# Side-chain replacements in a nanobody against an actinomycete PEP-utilizing enzyme

The target is a PEP-utilizing enzyme from Actinomycetes, possibly a single domain of it.

Target sequence: MAGVGVLRGVGASAGRVTGRARIVHEPGRARVEPGEILVVATTDPGWTPLFLTAAALVTETGAIMAHGPTVAREYGMPAVISVPGATRLITDGQVVTVDGAAGTVTTAL

Starting nanobody sequence: QVQLVETGGGLVQPGGSLRLSCTASGFTISDYNMRWVRQAPGKGLEWLSGIKASTGRTTYADSVKGRFTISRDNAKNTLYLQMNSLQPDDTAVYFCAALRVYYDPGYYAGPNPFYWGQGTQVTVSS

Predicted structure:
């Protein structure tokens, strides 16, 4: 039975980390525990506090030079952007591996 | 036992300098993306500076660029933050943090380590 899925986007900050996914819809109502993978639709400067404890960033939209990916590169945090349906296809709390060079998010079962 | 311990905080007058140290035990800091973060009274966390494990490249927030310098001494397993030209707005608890990131294509296992220190207080006051 296939238990591993691969979601594809664009690699925005190199590196590979594994952690629990944290799906966030509004930055002011959420906390990201240290080492969690932040999964969002898009970002703006109001999301920056959540990046400080996140191990990686996954977004549904965005460009390489957008705010979120730029901050991720500054922090040395892997990032994959433009992952269609990421907030819907990834389950909150799911263990995933983010590969910011390959542009993939792999689910582990 | 894994630990990050910040030292070197204290009371300093405006315009003064302090050097913070962050000593790691239980892991090798050169394998980690290291960063300094602070929290001012009643405020959220603010990223200040980082140094990447793989390249040694340093980065700084605009608010501290030119005044603060991040460095590390791998032989002592210690990260530093040299803070110059301190002002009252720099008053905060200062934390170091460490994130392990893999760059080779090979192996991965459960969640990567992410460690935080307990913080050291810096107070800038006349």
């Amino acid at each position: 039975m296939a238990g591993v899925g691969v979601l594809r986007g664009v690699g925005a900050s190199a590196g590979r980390v594994t952690g629990r996914a944290r799906i966030v819809h509004e930055p002011g109502r959420a906390r990201v525990e240290p080492g969690e993978i932040l999964v969002v639709a898009t970002t703006d400067p109001g999301w920056t506090p959540l990046f400080l404890t996140a191990a990686a960033l996954v977004t549904e939209t965005g460009a390489i030079m957008a705010h979120g990916p730029t901050v991720a590169r500054e922090y040395g945090m892997p990032a994959v952007i433009s992952v269609p349906g990421a907030t819907r296809l990834i389950t909150d709390g799911q263990v995933v591996t983010v590969d910011g060079a390959a542009g993939t998010v792999t689910t582990a079962l | 036992q894994v630990q990050l311990v910040e030292t070197g905080g204290g009371l300093v007058q405006p315009g003064g300098s302090l050097r913070l140290s962050c000593t790691a035990s239980g892991f090798t800091i050169s394998d980690y993306n290291m960063r300094w973060v602070r929290q001012a009274p009643g405020k959220g966390l603010e990223w200040l500076s980082g140094i990447k494990a793989s390249t040694g490249r340093t980065t700084y927030a605009d608010s501290v660029k030119g005044r603060f310098t991040i460095s590390r001494d791998n032989a002592k397993n210690t990260l530093y933050l040299q803070m110059n030209s301190l002002q009252p707005d720099d008053t905060a608890v200062y934390f170091c943090a460490a994130l392990r990131v893999y760059y080779d294509p090979g192996y991965y296992a459960g969640p990567n380590p992410f460690y935080w220190g307990q913080g050291t207080q810096v107070t800038v006051s006349s």

The site on the target includes a strand from R16 to R20, helical segments at F51 to T53 and R73 to Y75, and neighboring loops. The nanobody's CDR3 lies along the strand, while its CDR1, CDR2 and framework face the helices. Numbering is sequential along each chain, without an antibody scheme.

All structures and outcomes are computed predictions rather than laboratory measurements. Each step compares one replacement in the binder with the baseline, the best design so far.

## Step 1: Y to W at position 108

Replacing Y with W at position 108, in CDR3, leaves the modelled interface about as good as before. Tyrosine rests against target T97, whereas tryptophan meets target A108, and binder N112 gains a hydrogen bond to the backbone of target R16. The large aromatics appear interchangeable, and the baseline stays.

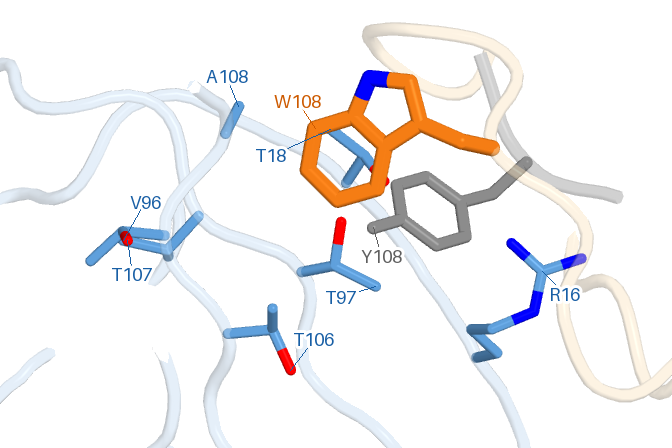
Y to W at position 108, with the old side chain gray, the new one orange, and target residues including T97 and A108 blue. The close-ups each come from a single predicted structure, whose polar contacts are dashed; the description keeps to bonds found in a majority of the models.

## Step 2: R to L at position 35

R to L at position 35, in CDR1, is strongly disfavored by the calculation. Arginine hydrogen-bonds to the backbone of target L52 and Y75, which a leucine side chain cannot do. The variant has no reliable placement on the target, suggesting that these bonds anchor the binder.

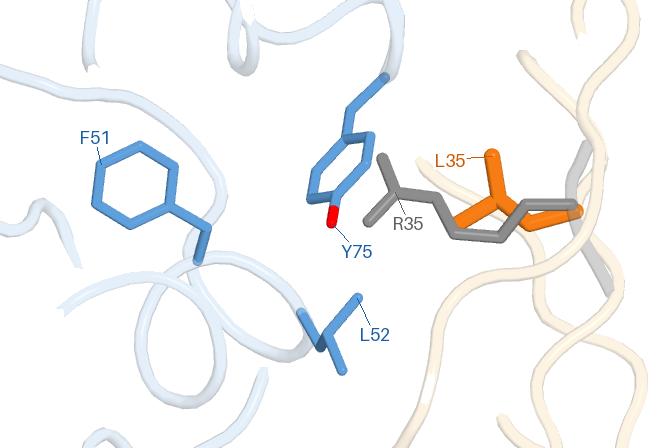
R to L at position 35, laid onto the baseline pose, with target F51, L52 and Y75.

## Step 3: F to M at position 114

The calculation is indifferent to F to M at position 114, in CDR3. Methionine, also hydrophobic, keeps the packing against target P34, G35 and T53. Binder P113 gains contact with target G35, while binder N112 loses its hold on target V17 and T18. Phenylalanine is retained.

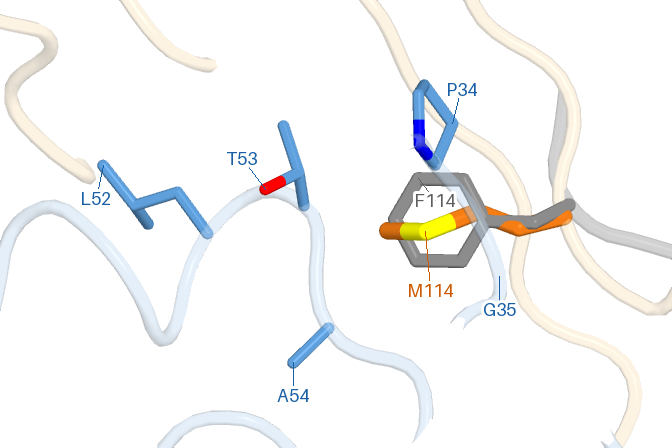
F to M at position 114, with target P34, G35 and T53.

## Step 4: L to F at position 99

With L to F at position 99, in CDR3, the modelled interface deteriorates sharply. Leucine sits against target A55, but the phenylalanine variant cannot be positioned with confidence. The space may be too tight for a rigid ring.

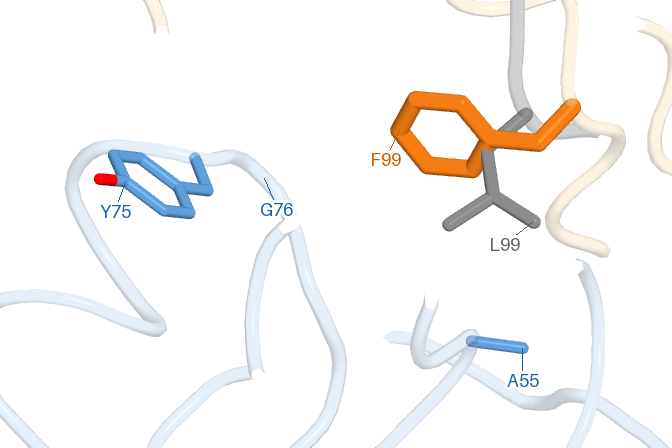
L to F at position 99, with target A55, Y75 and G76.

## Step 5: Y to N at position 108

Y to N at position 108 is favored by the calculation and enters the baseline. In place of tyrosine's contact with target T97, asparagine hydrogen-bonds to target R16 and lies against T18. Binder N112 also gains a bond to the backbone of target R16. A smaller side chain may settle more easily beside the strand than tyrosine or tryptophan.

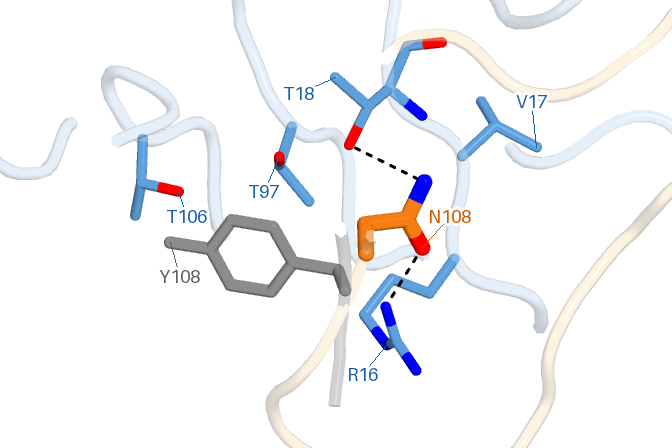
Y to N at position 108, with target R16, T18 and T97.

## Step 6: F to M at position 114

On the new baseline, F to M at position 114 is disfavored. Methionine again covers target P34, G35 and T53, and binder P113 gains packing on target V17 and G35. However, binder R35 loses its bond to target L52, binder D104 its salt bridge with target R16, and binder N108 its packing on target T18. Tolerance of methionine seems to depend on the rest of the loop.

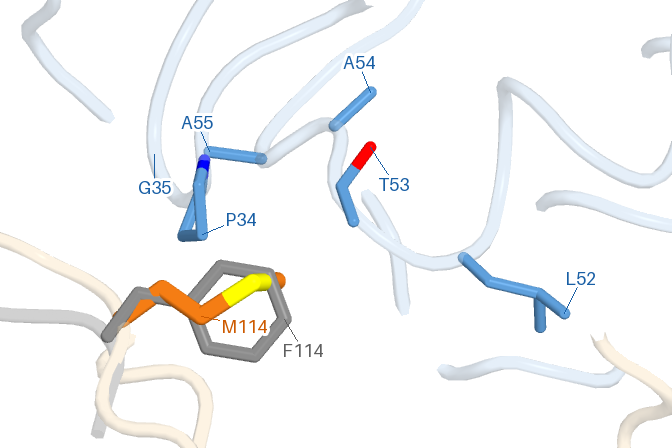
F to M at position 114, with target P34, G35, T53 and A54.

## Step 7: P to L at position 111

The modelled interface improves with P to L at position 111, in CDR3, and leucine is carried forward. Proline contacts only target G19, whereas leucine spans T18, G19 and V95. Its longer nonpolar side chain probably covers more of the surface around the glycine. Elsewhere, binder F114 gains contact with target A54, and binder N108 stops packing against target T18.

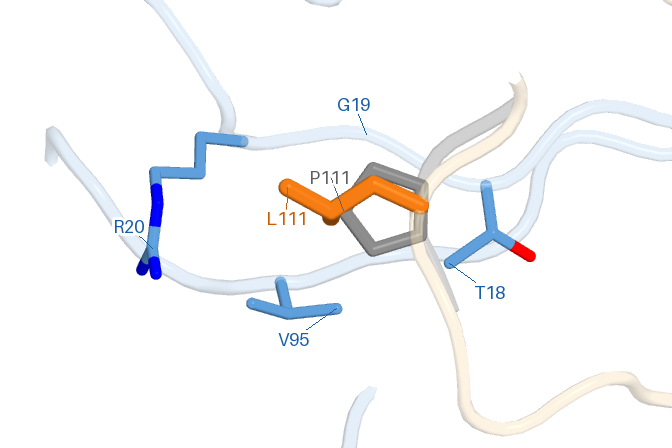
P to L at position 111, with target T18, G19 and V95.

## Step 8: N to S at position 112

The calculation favors N to S at position 112, in CDR3, which joins the baseline. Serine gives up asparagine's hydrogen bond to the backbone of target R16 but keeps the packing on V17 and the bonds to T18, including the main-chain pairing. Binder N108 regains its packing on target T18. A compact polar side chain plausibly fits better where the backbones run close together.

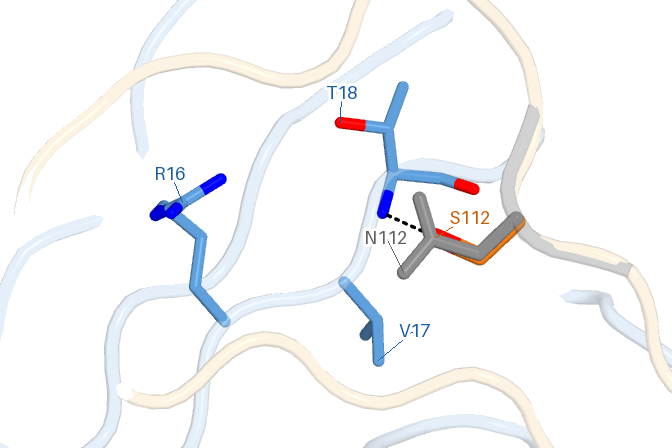
N to S at position 112, with target R16, V17 and T18.

## Step 9: F to W at position 114

F to W at position 114 makes the modelled interface deteriorate markedly. Tryptophan touches target P34, G35, T53 and A54, just as phenylalanine does. Although binder L99 gains contact with target V17, packing is lost between binder W116 and target T53 and between binder N108 and target T18. The larger ring may disturb its neighbors.

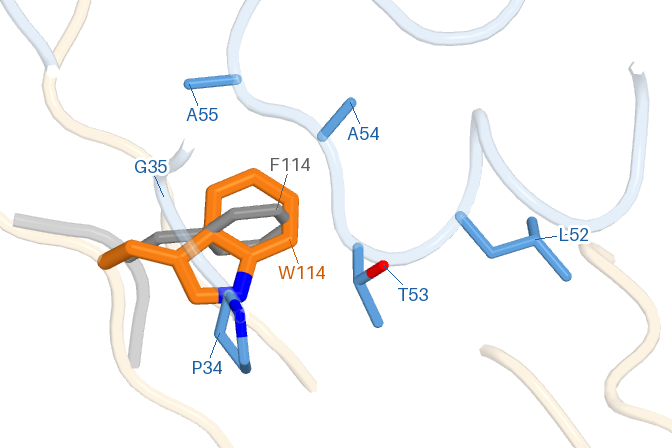
F to W at position 114, with target P34, G35, T53 and A54.

## Step 10: F to D at position 114

F to D at position 114 is heavily disfavored, and no dependable pose emerges. Phenylalanine covers an uncharged patch formed by target P34, G35, T53 and A54. Aspartate would probably leave that patch underfilled and bury a charge without a partner.

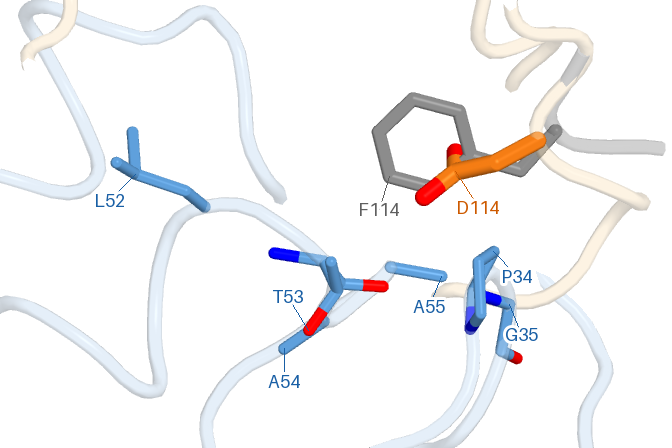
F to D at position 114, laid onto the baseline pose, with target P34, G35 and T53.

## Step 11: G to N at position 110

G to N at position 110, in CDR3, is neither favored nor disfavored, so glycine stays. Either residue only grazes target T18. Binder Y107 gains packing on target T97 and T106, while binder N108 trades its earlier contacts with target R16 and T18 for a bond from its own backbone to T18. These shifts may offset each other.

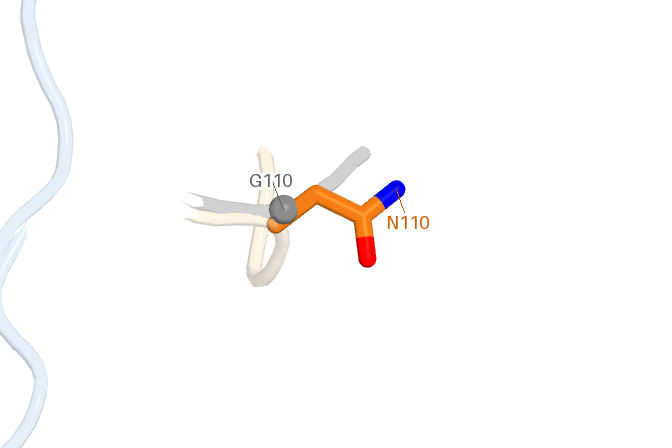
G to N at position 110, with no target residue near enough to be drawn.

## Step 12: D to A at position 104

The modelled interface holds steady with D to A at position 104, in CDR3. Alanine cannot form aspartate's salt bridge with target R16, but its backbone keeps the hydrogen bond to that residue. The charge pair therefore seems to add little. The baseline keeps aspartate.

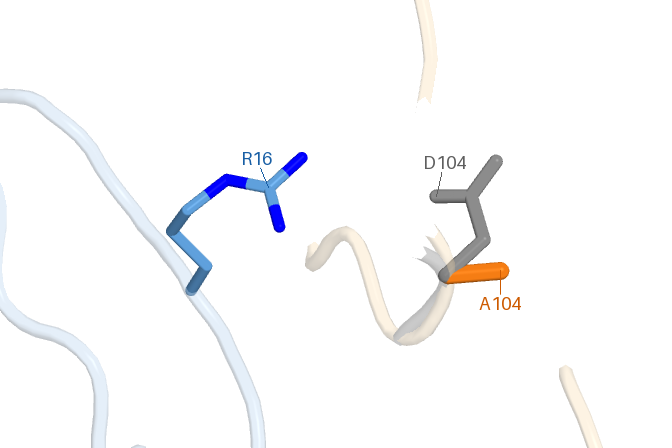
D to A at position 104, with target R16.

## Step 13: N to H at position 108

N to H at position 108 comes out level with the baseline and is not adopted. Asparagine hydrogen-bonds to target R16 and T18, whereas histidine merely brushes R16. Those bonds are thus unlikely to be the whole reason for asparagine's advantage over tyrosine.

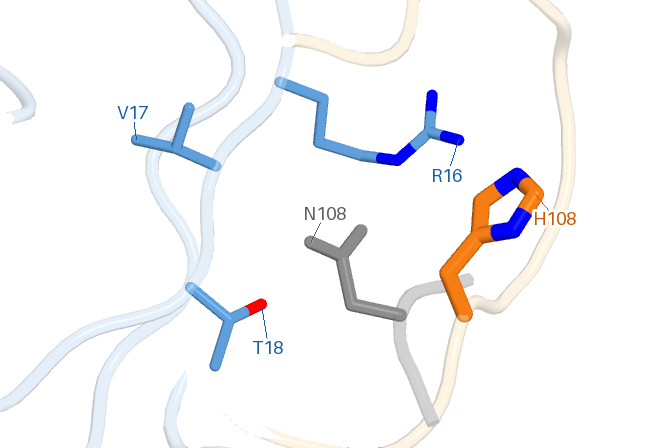
N to H at position 108, with target R16, V17 and T18.

## Step 14: K to R at position 52

The calculation shows no real preference for K to R at position 52, in CDR2, and lysine remains. Lysine scarcely reaches target R73 and G76, while arginine bonds to the R73 backbone and rests on G76. Binder L45 meanwhile loses contact with target L52, which may cancel any gain.

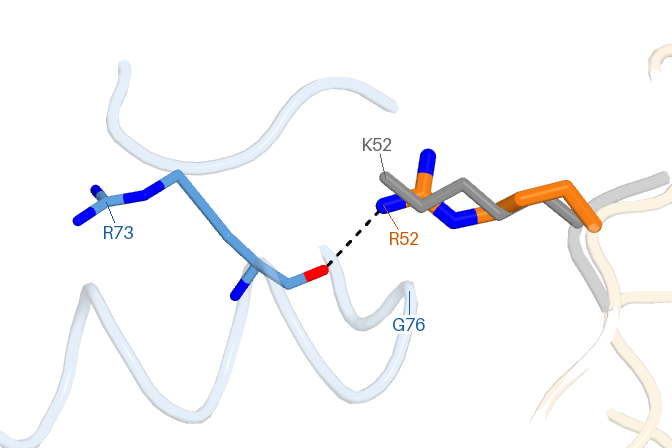
K to R at position 52, with target R73 and G76.

## Step 15: R to Y at position 100

R to Y at position 100, in CDR3, is strongly disfavored. Both residues make only marginal contact with target V17, so their own contacts do not explain the result. Binder D104 loses its salt bridge with target R16, and binder N108 its bond to target R16 and packing on T18. Arginine may help shape the loop.

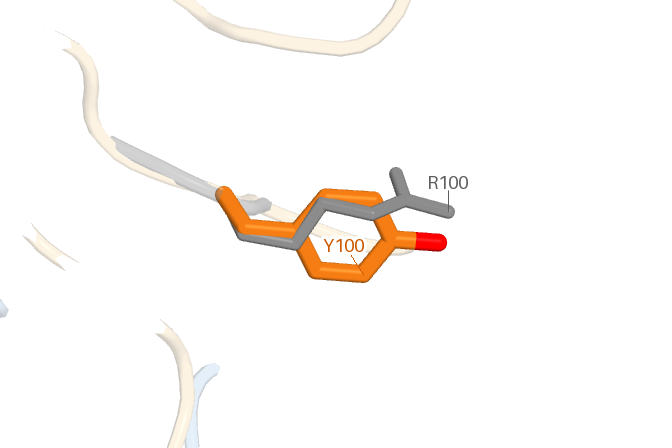
R to Y at position 100, with no target residue near enough to be drawn.

## Step 16: S to L at position 112

The modelled interface deteriorates greatly with S to L at position 112. Serine's packing on target V17 and hydrogen bonds to T18 give way to a glancing contact with T18. Binder Y102, D104 and N108 also lose interactions with target R16. Bulky and nonpolar, unlike serine or asparagine, leucine probably pushes the loop off the strand.

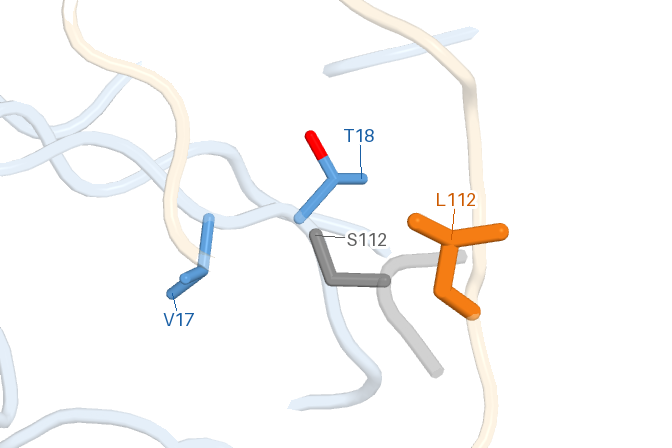
S to L at position 112, with target V17 and T18.

## Step 17: R to E at position 35

The calculation disfavors R to E at position 35 by a wide margin, and the variant's placement is uncertain. Glutamate cannot donate arginine's hydrogen bonds to the backbone of target L52 and Y75, and its negative charge is likely a poor match for carbonyl oxygens. As with leucine, the result points to a need for a donor here.

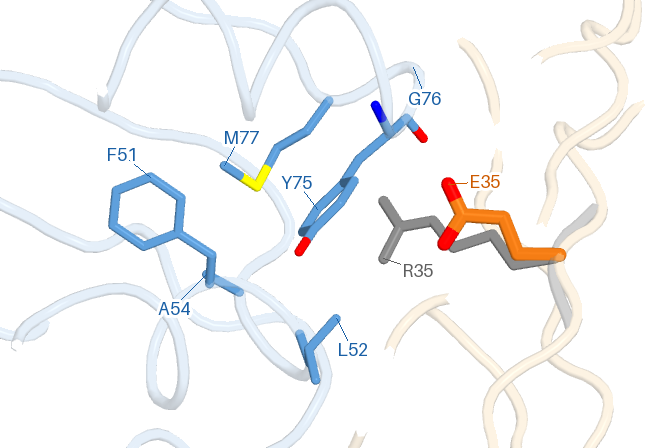
R to E at position 35, laid onto the baseline pose, with target L52, Y75 and G76.

## Step 18: N to I at position 108

N to I at position 108 makes no appreciable difference to the calculation, and asparagine is kept. Isoleucine packs against target R16 and V17 instead of bonding to R16 and T18, and binder D104 loses its salt bridge with target R16. Across the variants at this position, modest size appears to matter more than polarity.

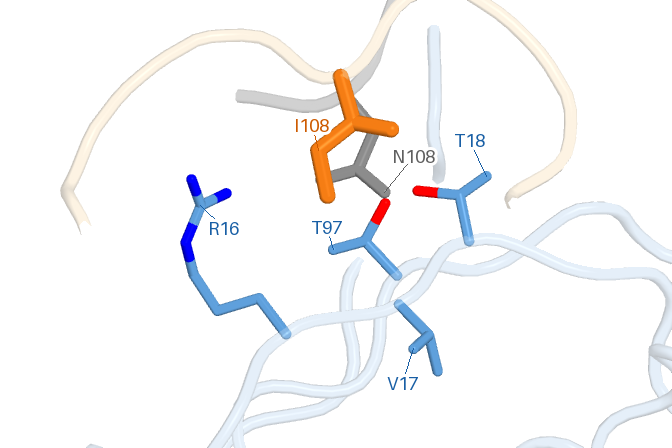
N to I at position 108, with target R16, V17 and T18.

## Step 19: L to S at position 111

L to S at position 111 is disfavored by the calculation. Leucine's contacts with target T18, G19 and V95 shrink to a faint touch on T18. Binder N108 loses its bonds to target R16 and T18, and binder D104 its salt bridge. Like proline, serine seems to lack the nonpolar reach this patch rewards.

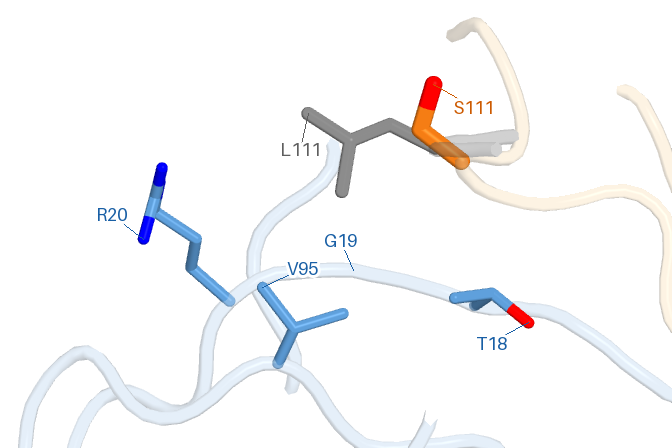
L to S at position 111, with target T18, G19 and V95.

## Y to N at position 108, P to L at position 111 and N to S at position 112

The best design of the series combines these three replacements, and the calculation strongly favors it over the start. Its interface is predicted with confidence.

Final nanobody sequence: QVQLVETGGGLVQPGGSLRLSCTASGFTISDYNMRWVRQAPGKGLEWLSGIKASTGRTTYADSVKGRFTISRDNAKNTLYLQMNSLQPDDTAVYFCAALRVYYDPGYNAGLSPFYWGQGTQVTVSS

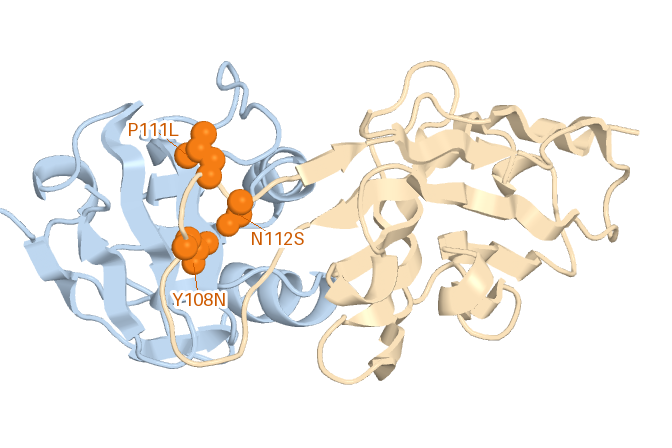
The whole final complex, with the target pale blue, the binder pale orange, and side chains that differ from the start as orange spheres.

Along the target strand, the predictions favor a CDR3 that pairs backbone to backbone, binder Y102 with target R16 and binder S112 with target T18. They prefer a small polar side chain at position 112, a nonpolar one at 111 long enough to reach target V95, and something smaller than tyrosine at 108. Toward the helices, they favor arginine at binder position 35 to bond with the target backbone, leucine at 99 against target A55, and phenylalanine at 114 over target P34, G35, T53 and A54.

Binder positions 52, 104 and 110 tolerate the replacements tried, while other contact residues, such as binder W47 and V101, remain untested. For predicted binding, the changes to avoid are removing arginine at 35 or exchanging it for tyrosine at 100, adding bulk at 99, 112 or 114, placing a negative charge or methionine at 114, and shortening the side chain at 111.